# Editing an antibody against a bacterial Schlafen AlbA-2 protein

Let us begin with an isoleucine. It sat on a strand of our target, a bacterial Schlafen AlbA-2 domain-containing protein, and offered an antibody both a greasy side chain to lean against and a backbone to hydrogen-bond with.

The target sequence: MKSETNRIEYKQQLINDLEKEAVAFLNYHEGGIIYIGINKTGKVVGVSDTDGDMLKIKDRLKNNIMPSCTGLFDVAVENLESKDLIKITLASGTEKPY

The starting antibody Fv: VH: QITLKESGPTLVKPTQTLTLTCTFSGFGGDKLMSAISWIRQPPGKALEWLASIYFIDGNKNNPSLKSRLTVTKDTSKNQVVLTMTNMDPVDTATYYCARLKKVSGGFQVIDVWGQGTLVTVSS VL: DIQMTQSPSSLSTSVGDRVTITCRASQGIDNVLAWYQQKPGKAPKLLIYAASTLQSGVASRFSGSGSGTDFTFTISSLQPEDVATYFCQQYYRNPLTFGQGTKLEIK

Predicted starting complex, target first:
Amino acid sequence: MKSETNRIEYKQQLINDLEKEAVAFLNYHEGGIIYIGINKTGKVVGVSDTDGDMLKIKDRLKNNIMPSCTGLFDVAVENLESKDLIKITLASGTEKPY
Amino acid sequence: QITLKESGPTLVKPTQTLTLTCTFSGFGGDKLMSAISWIRQPPGKALEWLASIYFIDGNKNNPSLKSRLTVTKDTSKNQVVLTMTNMDPVDTATYYCARLKKVSGGFQVIDVWGQGTLVTVSS
Amino acid sequence: DIQMTQSPSSLSTSVGDRVTITCRASQGIDNVLAWYQQKPGKAPKLLIYAASTLQSGVASRFSGSGSGTDFTFTISSLQPEDVATYFCQQYYRNPLTFGQGTKLEIK
């Protein structure tokens, strides 16, 4: 999923507030991007269990946001500085508000 | 401590390609969450955003110019390069590169500008 | 695209006066707006972002307010060094767009 959004969030790890962040982007007219594996100071720290975290992210976005945002997000692995990051791309929601 | 400096030709003929280099320093630990924007200002007119390139993500181009613009980065040299094809006298402007810093909500704001370079497009 | 319209286009006033400049966005942009100062022949300098947050190192006589579509920039007591063009910029969505500027002079 390609995005022209100007909103990008950076997180060190998968967080309990994922759905809140995703909802902000679904309600935004250009969506948004969340990178997981980058800490507050901008250092690449990576994700230790990318497969596990990707499954959790997909499950949480699919099941915990109303109305459904199925088809409005993409979860991919990217490698930077020899570490794996998770990139979550969210489109603008079609049934705002979320 | 943050500096950006534009370099390249100051005179370009119509139809030629403009190449400008932005050399930057002093970004510190938040460099990866930053971006570089190219902005131009025609004499006596409003500023116009051209493109932004993110250090972690790709570039975002002004749709009105996107077929003419290429922006690339070389983080090992602390450089960003703007290429703009098919220059015309209406493209005469001062060209700036500027740093975008991440602020609340995932937005990016320009916090430091380069000194600018005047590029004149004429026969 | 989001158009930014400033008022007035120019302003002449006295040292010590309160200066007010307004900026209107053609669409709602929440508080996602910046104010810049540009002196002749110089690059712009960031004064305010998020409509009201003062950039580090900027004098406290500068302030901003507003949300949605209507924004105000204020200099509480004009100083000689404040002679410049001031402009707003939305950074809410691409393309990033700027107001046309307000030229401020001392009479």

Nothing here was measured: the structures were computed, and every verdict on binding was inferred from them.

Antibody residues carry H: for the heavy chain or L: for the light, and target residues have no prefix. Numbering runs sequentially along each chain, following no antibody scheme.

Our isoleucine was Ile8. At the start, CDR-H3 lay along its strand, from Arg7 to Tyr10. CDR-H2 reached Ile8, Tyr10 and Tyr35, CDR-H1 touched Tyr10 and Gly42, and CDR-L3 met the loops around Asn6 and Tyr28. This design was the first running best.

## Variant 1: L:Tyr91 to Met

With L:Tyr91 changed to Met, the antibody was predicted to bind far worse. The tyrosine, in CDR-L3, had hydrogen-bonded to Asn6 through its backbone, whereas the variant could not be placed reliably on the target. Methionine has the same backbone, so we might infer that the ring helped hold the loop in position.

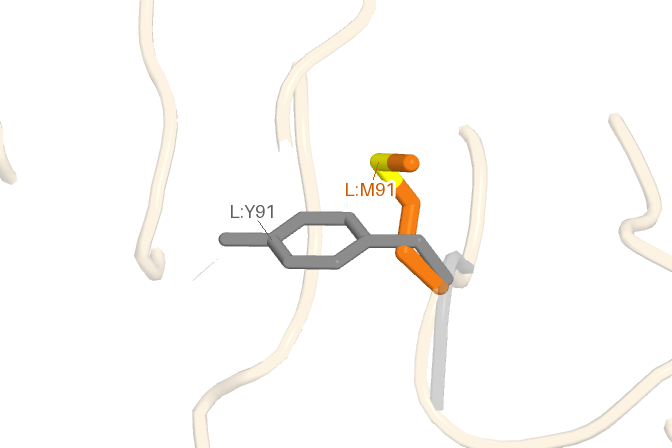
L:Tyr91 to Met laid onto the earlier pose, with the old side chain gray and the new one orange; target residues, blue in close-ups, were too distant to draw here. Only one of the repeated predictions is pictured each time, with dashes for its possible hydrogen bonds; the text follows the consensus of the predictions, so the two can differ.

## Variant 2: H:Gly105 to His

Editing H:Gly105 to His left the design about level by the score, and the start remained the running best. This CDR-H3 position kept its backbone hydrogen bond to Arg7, suggesting there was room for a side chain. Elsewhere, L:Asn94 gained a hydrogen bond to the Glu4 backbone, while L:Tyr92 stopped resting against His29.

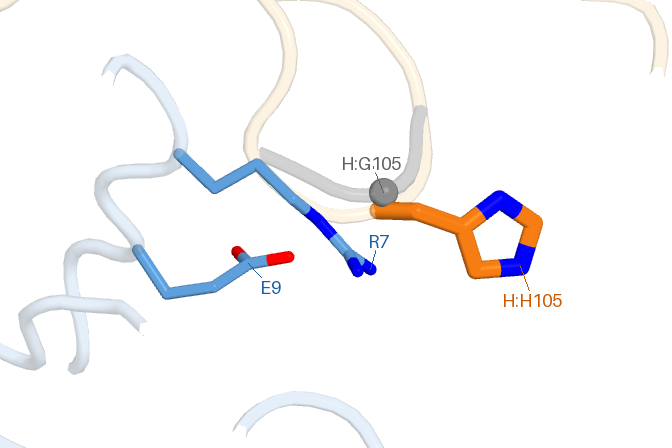
H:Gly105 to His, with target residues Arg7 and Glu9.

## Variant 3: H:Gly106 to Pro

Next door, H:Gly106 to Pro underperformed severely in silico. The glycine had paired backbone to backbone with Ile8 and also hydrogen-bonded to Glu9. With proline, no trustworthy arrangement of the complex emerged. Proline lacks an amide hydrogen and restricts backbone angles, and either property could have spoiled that close pairing.

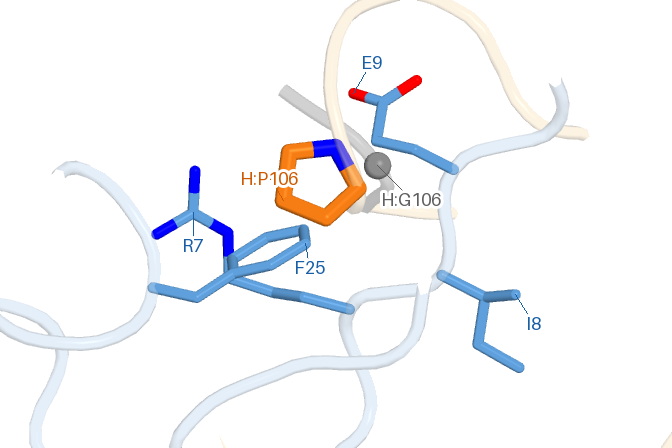
H:Gly106 to Pro laid onto the earlier pose, beside Arg7, Ile8, Glu9 and Phe25.

## Variant 4: H:Gly106 to Tyr

H:Gly106 to Tyr was also far inferior by the score. In place of glycine's bonds to Ile8 and Glu9, we had a complex too uncertain to interpret. Tyrosine does have an amide hydrogen, so a reading that fits both replacements is that this position needed glycine's small size or its unusual backbone freedom.

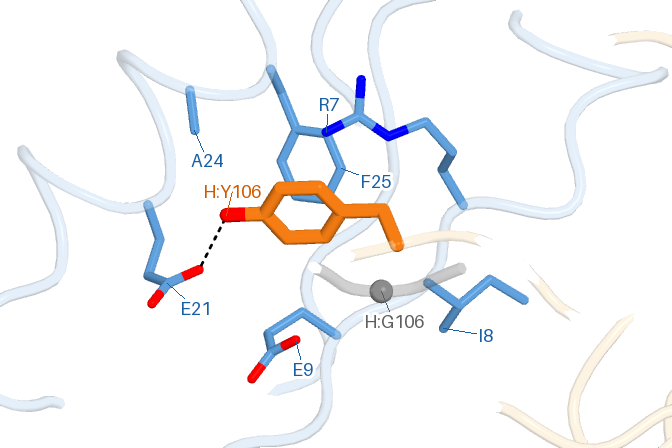
H:Gly106 to Tyr, among Arg7, Ile8, Glu9, Glu21, Ala24 and Phe25.

## Variant 5: H:Tyr54 to Asn

In CDR-H2, H:Tyr54 to Asn was predicted to bind worse and was not kept. The tyrosine had lain against Ile8, but the asparagine variant's position on the target was left in doubt. A short, polar amide was presumably a poor substitute for a broad ring next to that hydrophobic side chain.

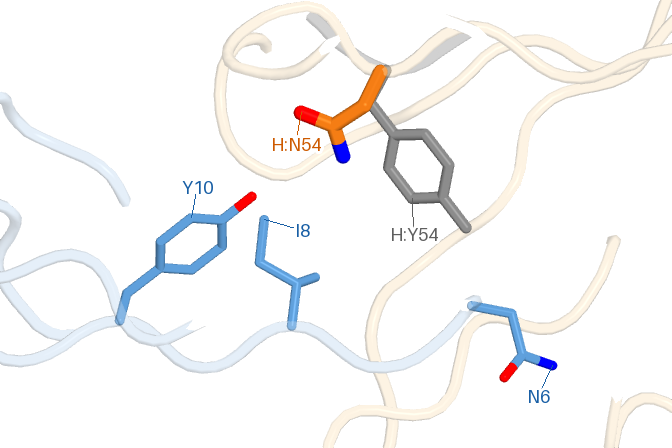
H:Tyr54 to Asn, with Asn6, Ile8 and Tyr10.

## Variant 6: H:Met33 to Ala

Trimming H:Met33 to Ala made no clear difference in silico, so methionine stayed. Alanine still touched Tyr10 and Gly42 from CDR-H1, and added a backbone hydrogen bond to Tyr10. H:Leu32 picked up Glu81, while H:Asp57 lost its hydrogen bond to Tyr35 and H:Lys102 its packing against Glu9. The long side chain appeared dispensable.

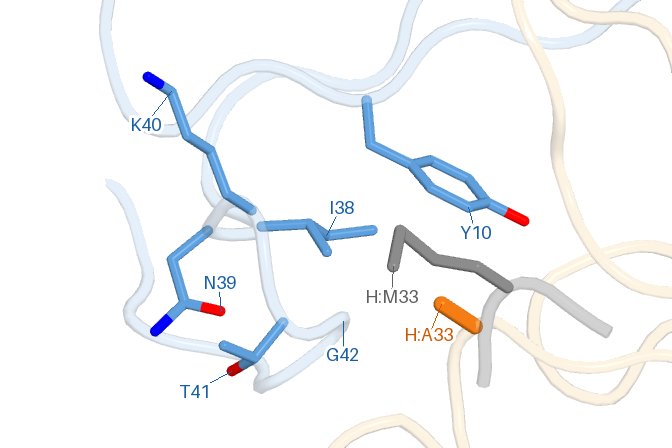
H:Met33 to Ala, with Tyr10 and the stretch from Ile38 to Gly42.

## Variant 7: H:Lys102 to Arg

The variant carrying H:Lys102 to Arg roughly tied with the running best by the score and did not replace it. Like lysine, arginine reached from CDR-H3 to form a salt bridge with Glu9 and lean on Tyr10, although it no longer packed against Glu9. One long, positive side chain apparently served as well as the other.

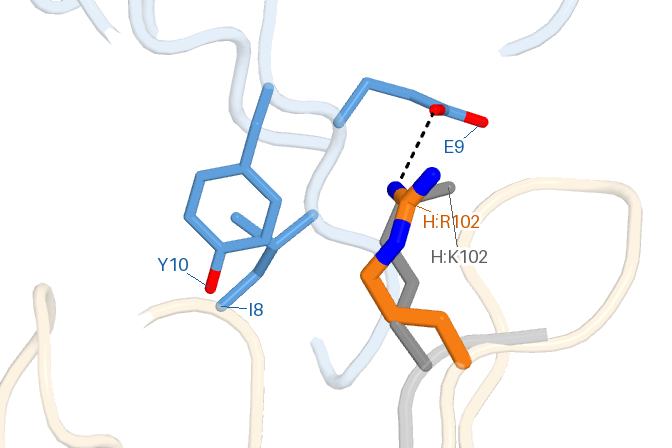
H:Lys102 to Arg, beside Ile8, Glu9 and Tyr10.

## Variant 8: H:Asp57 to Asn

H:Asp57 to Asn was predicted to bind about as well as the start, which kept its place. The CDR-H2 aspartate had touched Ile8, hydrogen-bonded to Tyr35 and formed a salt bridge with Lys87. Neutral asparagine only grazed those residues and Ile33. H:Ile56 also lost Ile38, though new contacts from H:Leu32 to Leu80 and H:Met33 to Thr41 may have compensated.

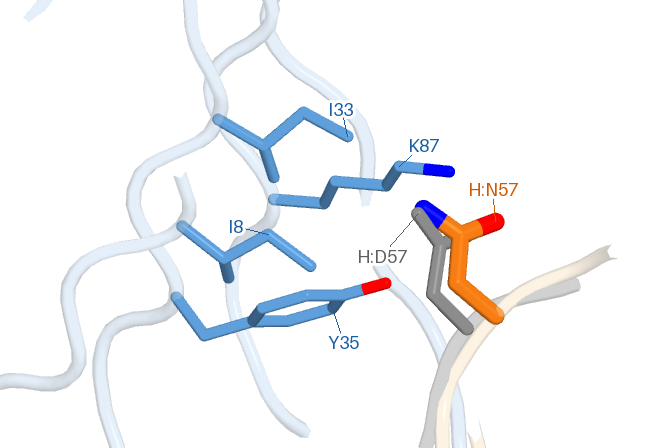
H:Asp57 to Asn, with Ile8, Ile33, Tyr35 and Lys87.

## Variant 9: H:Asp57 to Ser

Shortening H:Asp57 to Ser was likewise neutral in silico, and aspartate remained. Serine gave up the bonds to Tyr35 and Lys87 and merely brushed Ile8. H:Ile56 lost Ile38 and Leu80, while H:Leu32 gained Leu80. Together, the two replacements suggested that the salt bridge contributed little overall, perhaps because pairing charges means stripping water from both.

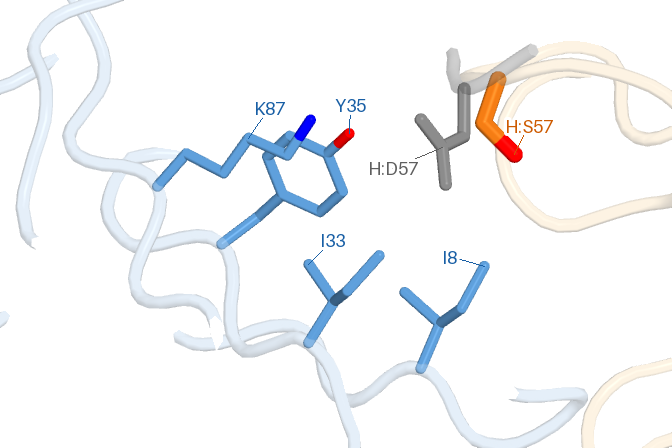
H:Asp57 to Ser, with Ile8, Ile33, Tyr35 and Lys87.

## Variant 10: H:Gly105 to Arg

Predicted binding hardly moved with H:Gly105 to Arg, and the edit was dropped. The backbone hydrogen bond to Arg7 survived, while H:Lys102 lost its packing against Glu9. Both histidine and arginine had now been accommodated here, probably because the contact ran through the backbone and neither side chain engaged the target.

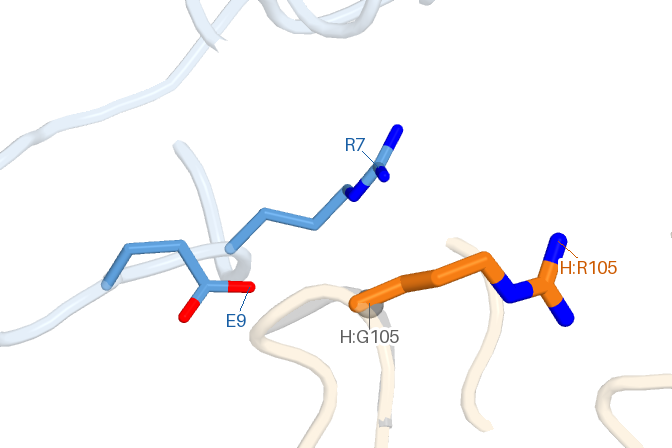
H:Gly105 to Arg, near Arg7 and Glu9.

## Variant 11: H:Gln108 to Phe

H:Gln108 to Phe outperformed the running best by a wide margin in silico. The CDR-H3 glutamine had scarcely reached Asn6, whereas phenylalanine settled against Ile8. A hydrophobic ring suits an isoleucine, and covering that side chain was a plausible source of the gain.

Other contacts shifted too. H:Leu32 gained packing and a backbone hydrogen bond with Tyr10, and H:Met33 reached Thr41. Meanwhile H:Ile56 left Leu80, H:Asp57 lost its bond to Tyr35, and H:Lys102 stopped packing against Glu9. This variant became the running best.

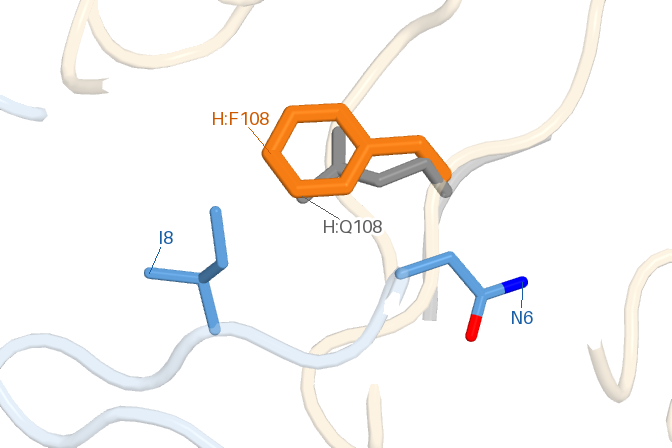
H:Gln108 to Phe, with Asn6 and Ile8.

## Variant 12: H:Lys102 to His

On that background, H:Lys102 to His was superior by the score and was carried forward. Lysine had been hydrogen-bonding to the Ile8 backbone, resting on Tyr10 and forming a salt bridge with Glu9. Histidine kept all but the salt bridge. H:Phe108 now reached Tyr10 as well, although packing was lost between H:Leu32 and Tyr10, H:Met33 and Thr41, and L:Arg93 and Glu30.

Recall that arginine had kept the bridge and gained nothing. Perhaps a compact ring fitted beside Tyr10 and the new phenylalanine better than a long, charged chain did.

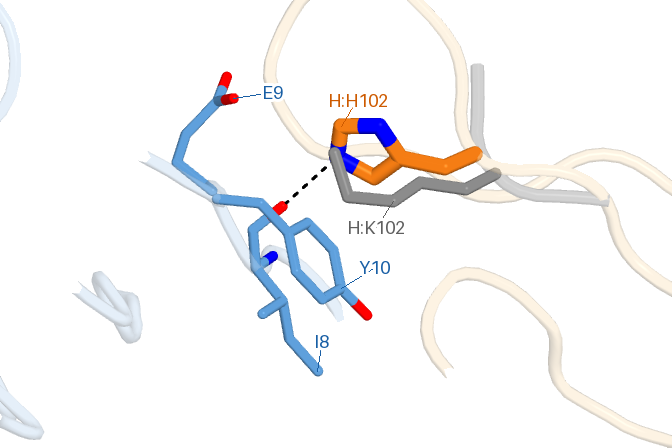
H:Lys102 to His, beside Ile8, Glu9 and Tyr10.

## Variant 13: H:Met33 to Leu

Changing H:Met33 to Leu gave a near tie in silico, leaving the running best unchanged. Leucine preserved methionine's contacts with Tyr10 and Gly42 and extended them to Thr41. Taken with the earlier alanine, this suggested a position that accepted nonpolar side chains of quite different sizes.

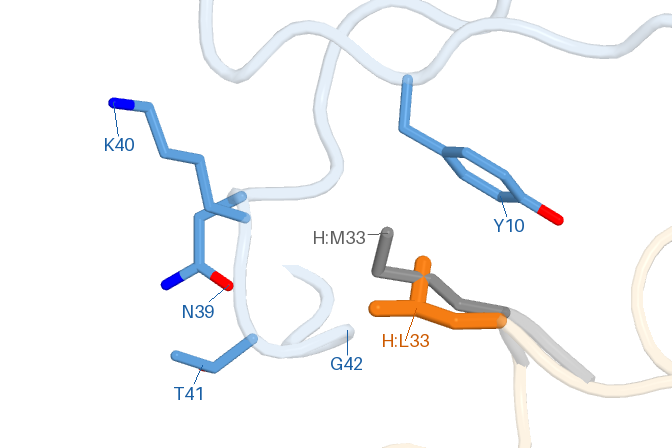
H:Met33 to Leu, with Tyr10 and the stretch from Asn39 to Gly42.

## Variant 14: H:Lys60 to Arg

With H:Lys60 edited to Arg, the design was predicted to bind better and became the running best. The CDR-H2 lysine had hydrogen-bonded to the backbone of Ser3. Arginine bonded instead to the backbones of Glu4 and Thr5, while keeping the packing against Glu4. Its flat guanidinium group can donate hydrogen bonds in several directions, which may have suited the carbonyls of this loop.

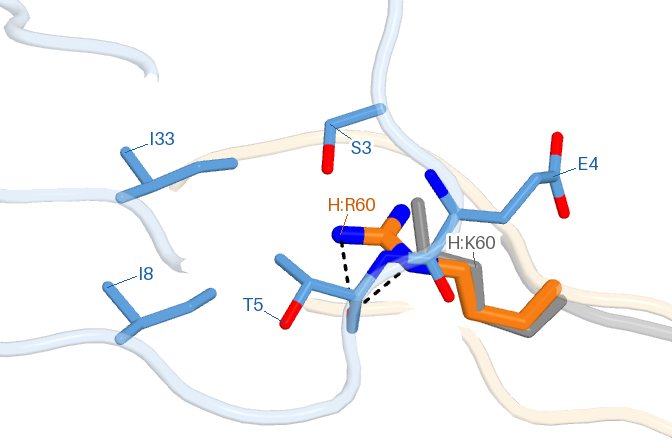
H:Lys60 to Arg, with Ser3, Glu4, Thr5, Ile8 and Ile33.

## Variant 15: H:Asp30 to Gln

H:Asp30 to Gln was neither clearly superior nor inferior by the score, and was not carried forward. Aspartate, in CDR-H1, had only skimmed Thr41, while the longer glutamine hydrogen-bonded to its backbone. That new bond may simply have replaced one with water.

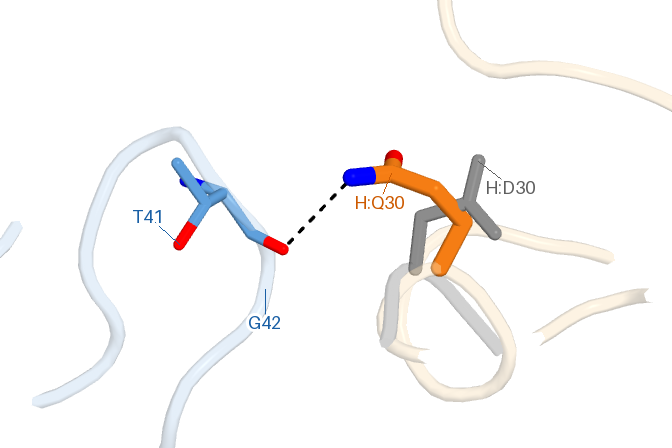
H:Asp30 to Gln, near Thr41 and Gly42.

## Variant 16: L:Tyr91 to Asn

L:Tyr91 to Asn underperformed in silico, so tyrosine stayed. The backbone hydrogen bond to Asn6 persisted, yet over in the heavy chain H:Leu32 lost its backbone bond to Tyr10 and H:Ile56 came away from Ile8. The local contact did not explain the result. As with methionine, removing the ring may have disturbed how the antibody supported its loops.

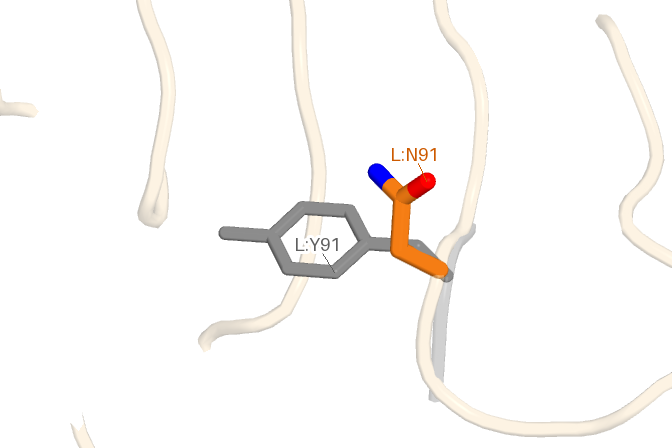
L:Tyr91 to Asn, with no target residue near enough to draw.

## The overall best design

The best design was variant 14, which combined H:Gln108 to Phe, H:Lys102 to His and H:Lys60 to Arg. It was predicted to bind far better than the start, and its interface was modelled with confidence.

Its sequence: VH: QITLKESGPTLVKPTQTLTLTCTFSGFGGDKLMSAISWIRQPPGKALEWLASIYFIDGNRNNPSLKSRLTVTKDTSKNQVVLTMTNMDPVDTATYYCARLKHVSGGFFVIDVWGQGTLVTVSS VL: DIQMTQSPSSLSTSVGDRVTITCRASQGIDNVLAWYQQKPGKAPKLLIYAASTLQSGVASRFSGSGSGTDFTFTISSLQPEDVATYFCQQYYRNPLTFGQGTKLEIK

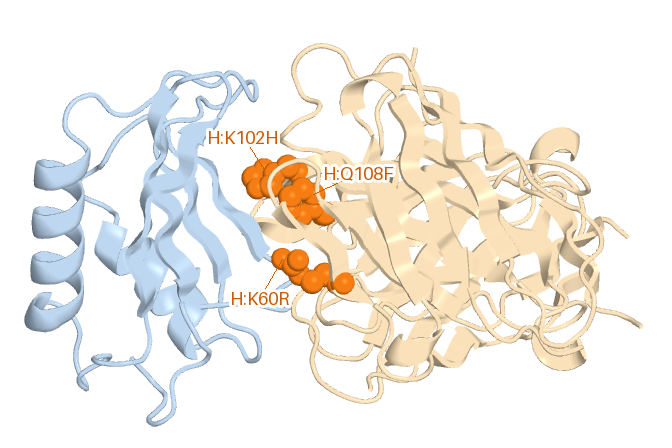
The whole final complex, with the target pale blue, the antibody pale orange and the side chains that differ from the start as orange spheres.

## What this target wanted

That brings us back to Ile8. The predictions favored hydrophobic cover over it and nearby Tyr10, with H:Tyr54 on Ile8, H:Phe108 on both, and a compact histidine at H:102 against Tyr10. They also favored glycine at H:106 for pairing with the strand, arginine at H:60 for the loop backbone at Glu4 and Thr5, and tyrosine at L:91, probably as structural support.

H:Leu32 and H:Ile56 added contacts around Tyr10, while H:Phe107, L:Tyr92 and L:Arg93 lined the patch at Tyr28 and His29. None of these was edited, so their preferences remained untested.

The predictions argued against proline or bulk at H:106, and against giving up the rings at H:54 and L:91. They were largely indifferent to the replacements tried at H:30, H:33, H:57 and H:105, and the salt bridges to Glu9 and Lys87 both appeared expendable. Above all, they favored a binder that lay close along the strand, hydrogen-bonded to its backbone and covered its isoleucine with aromatic rings.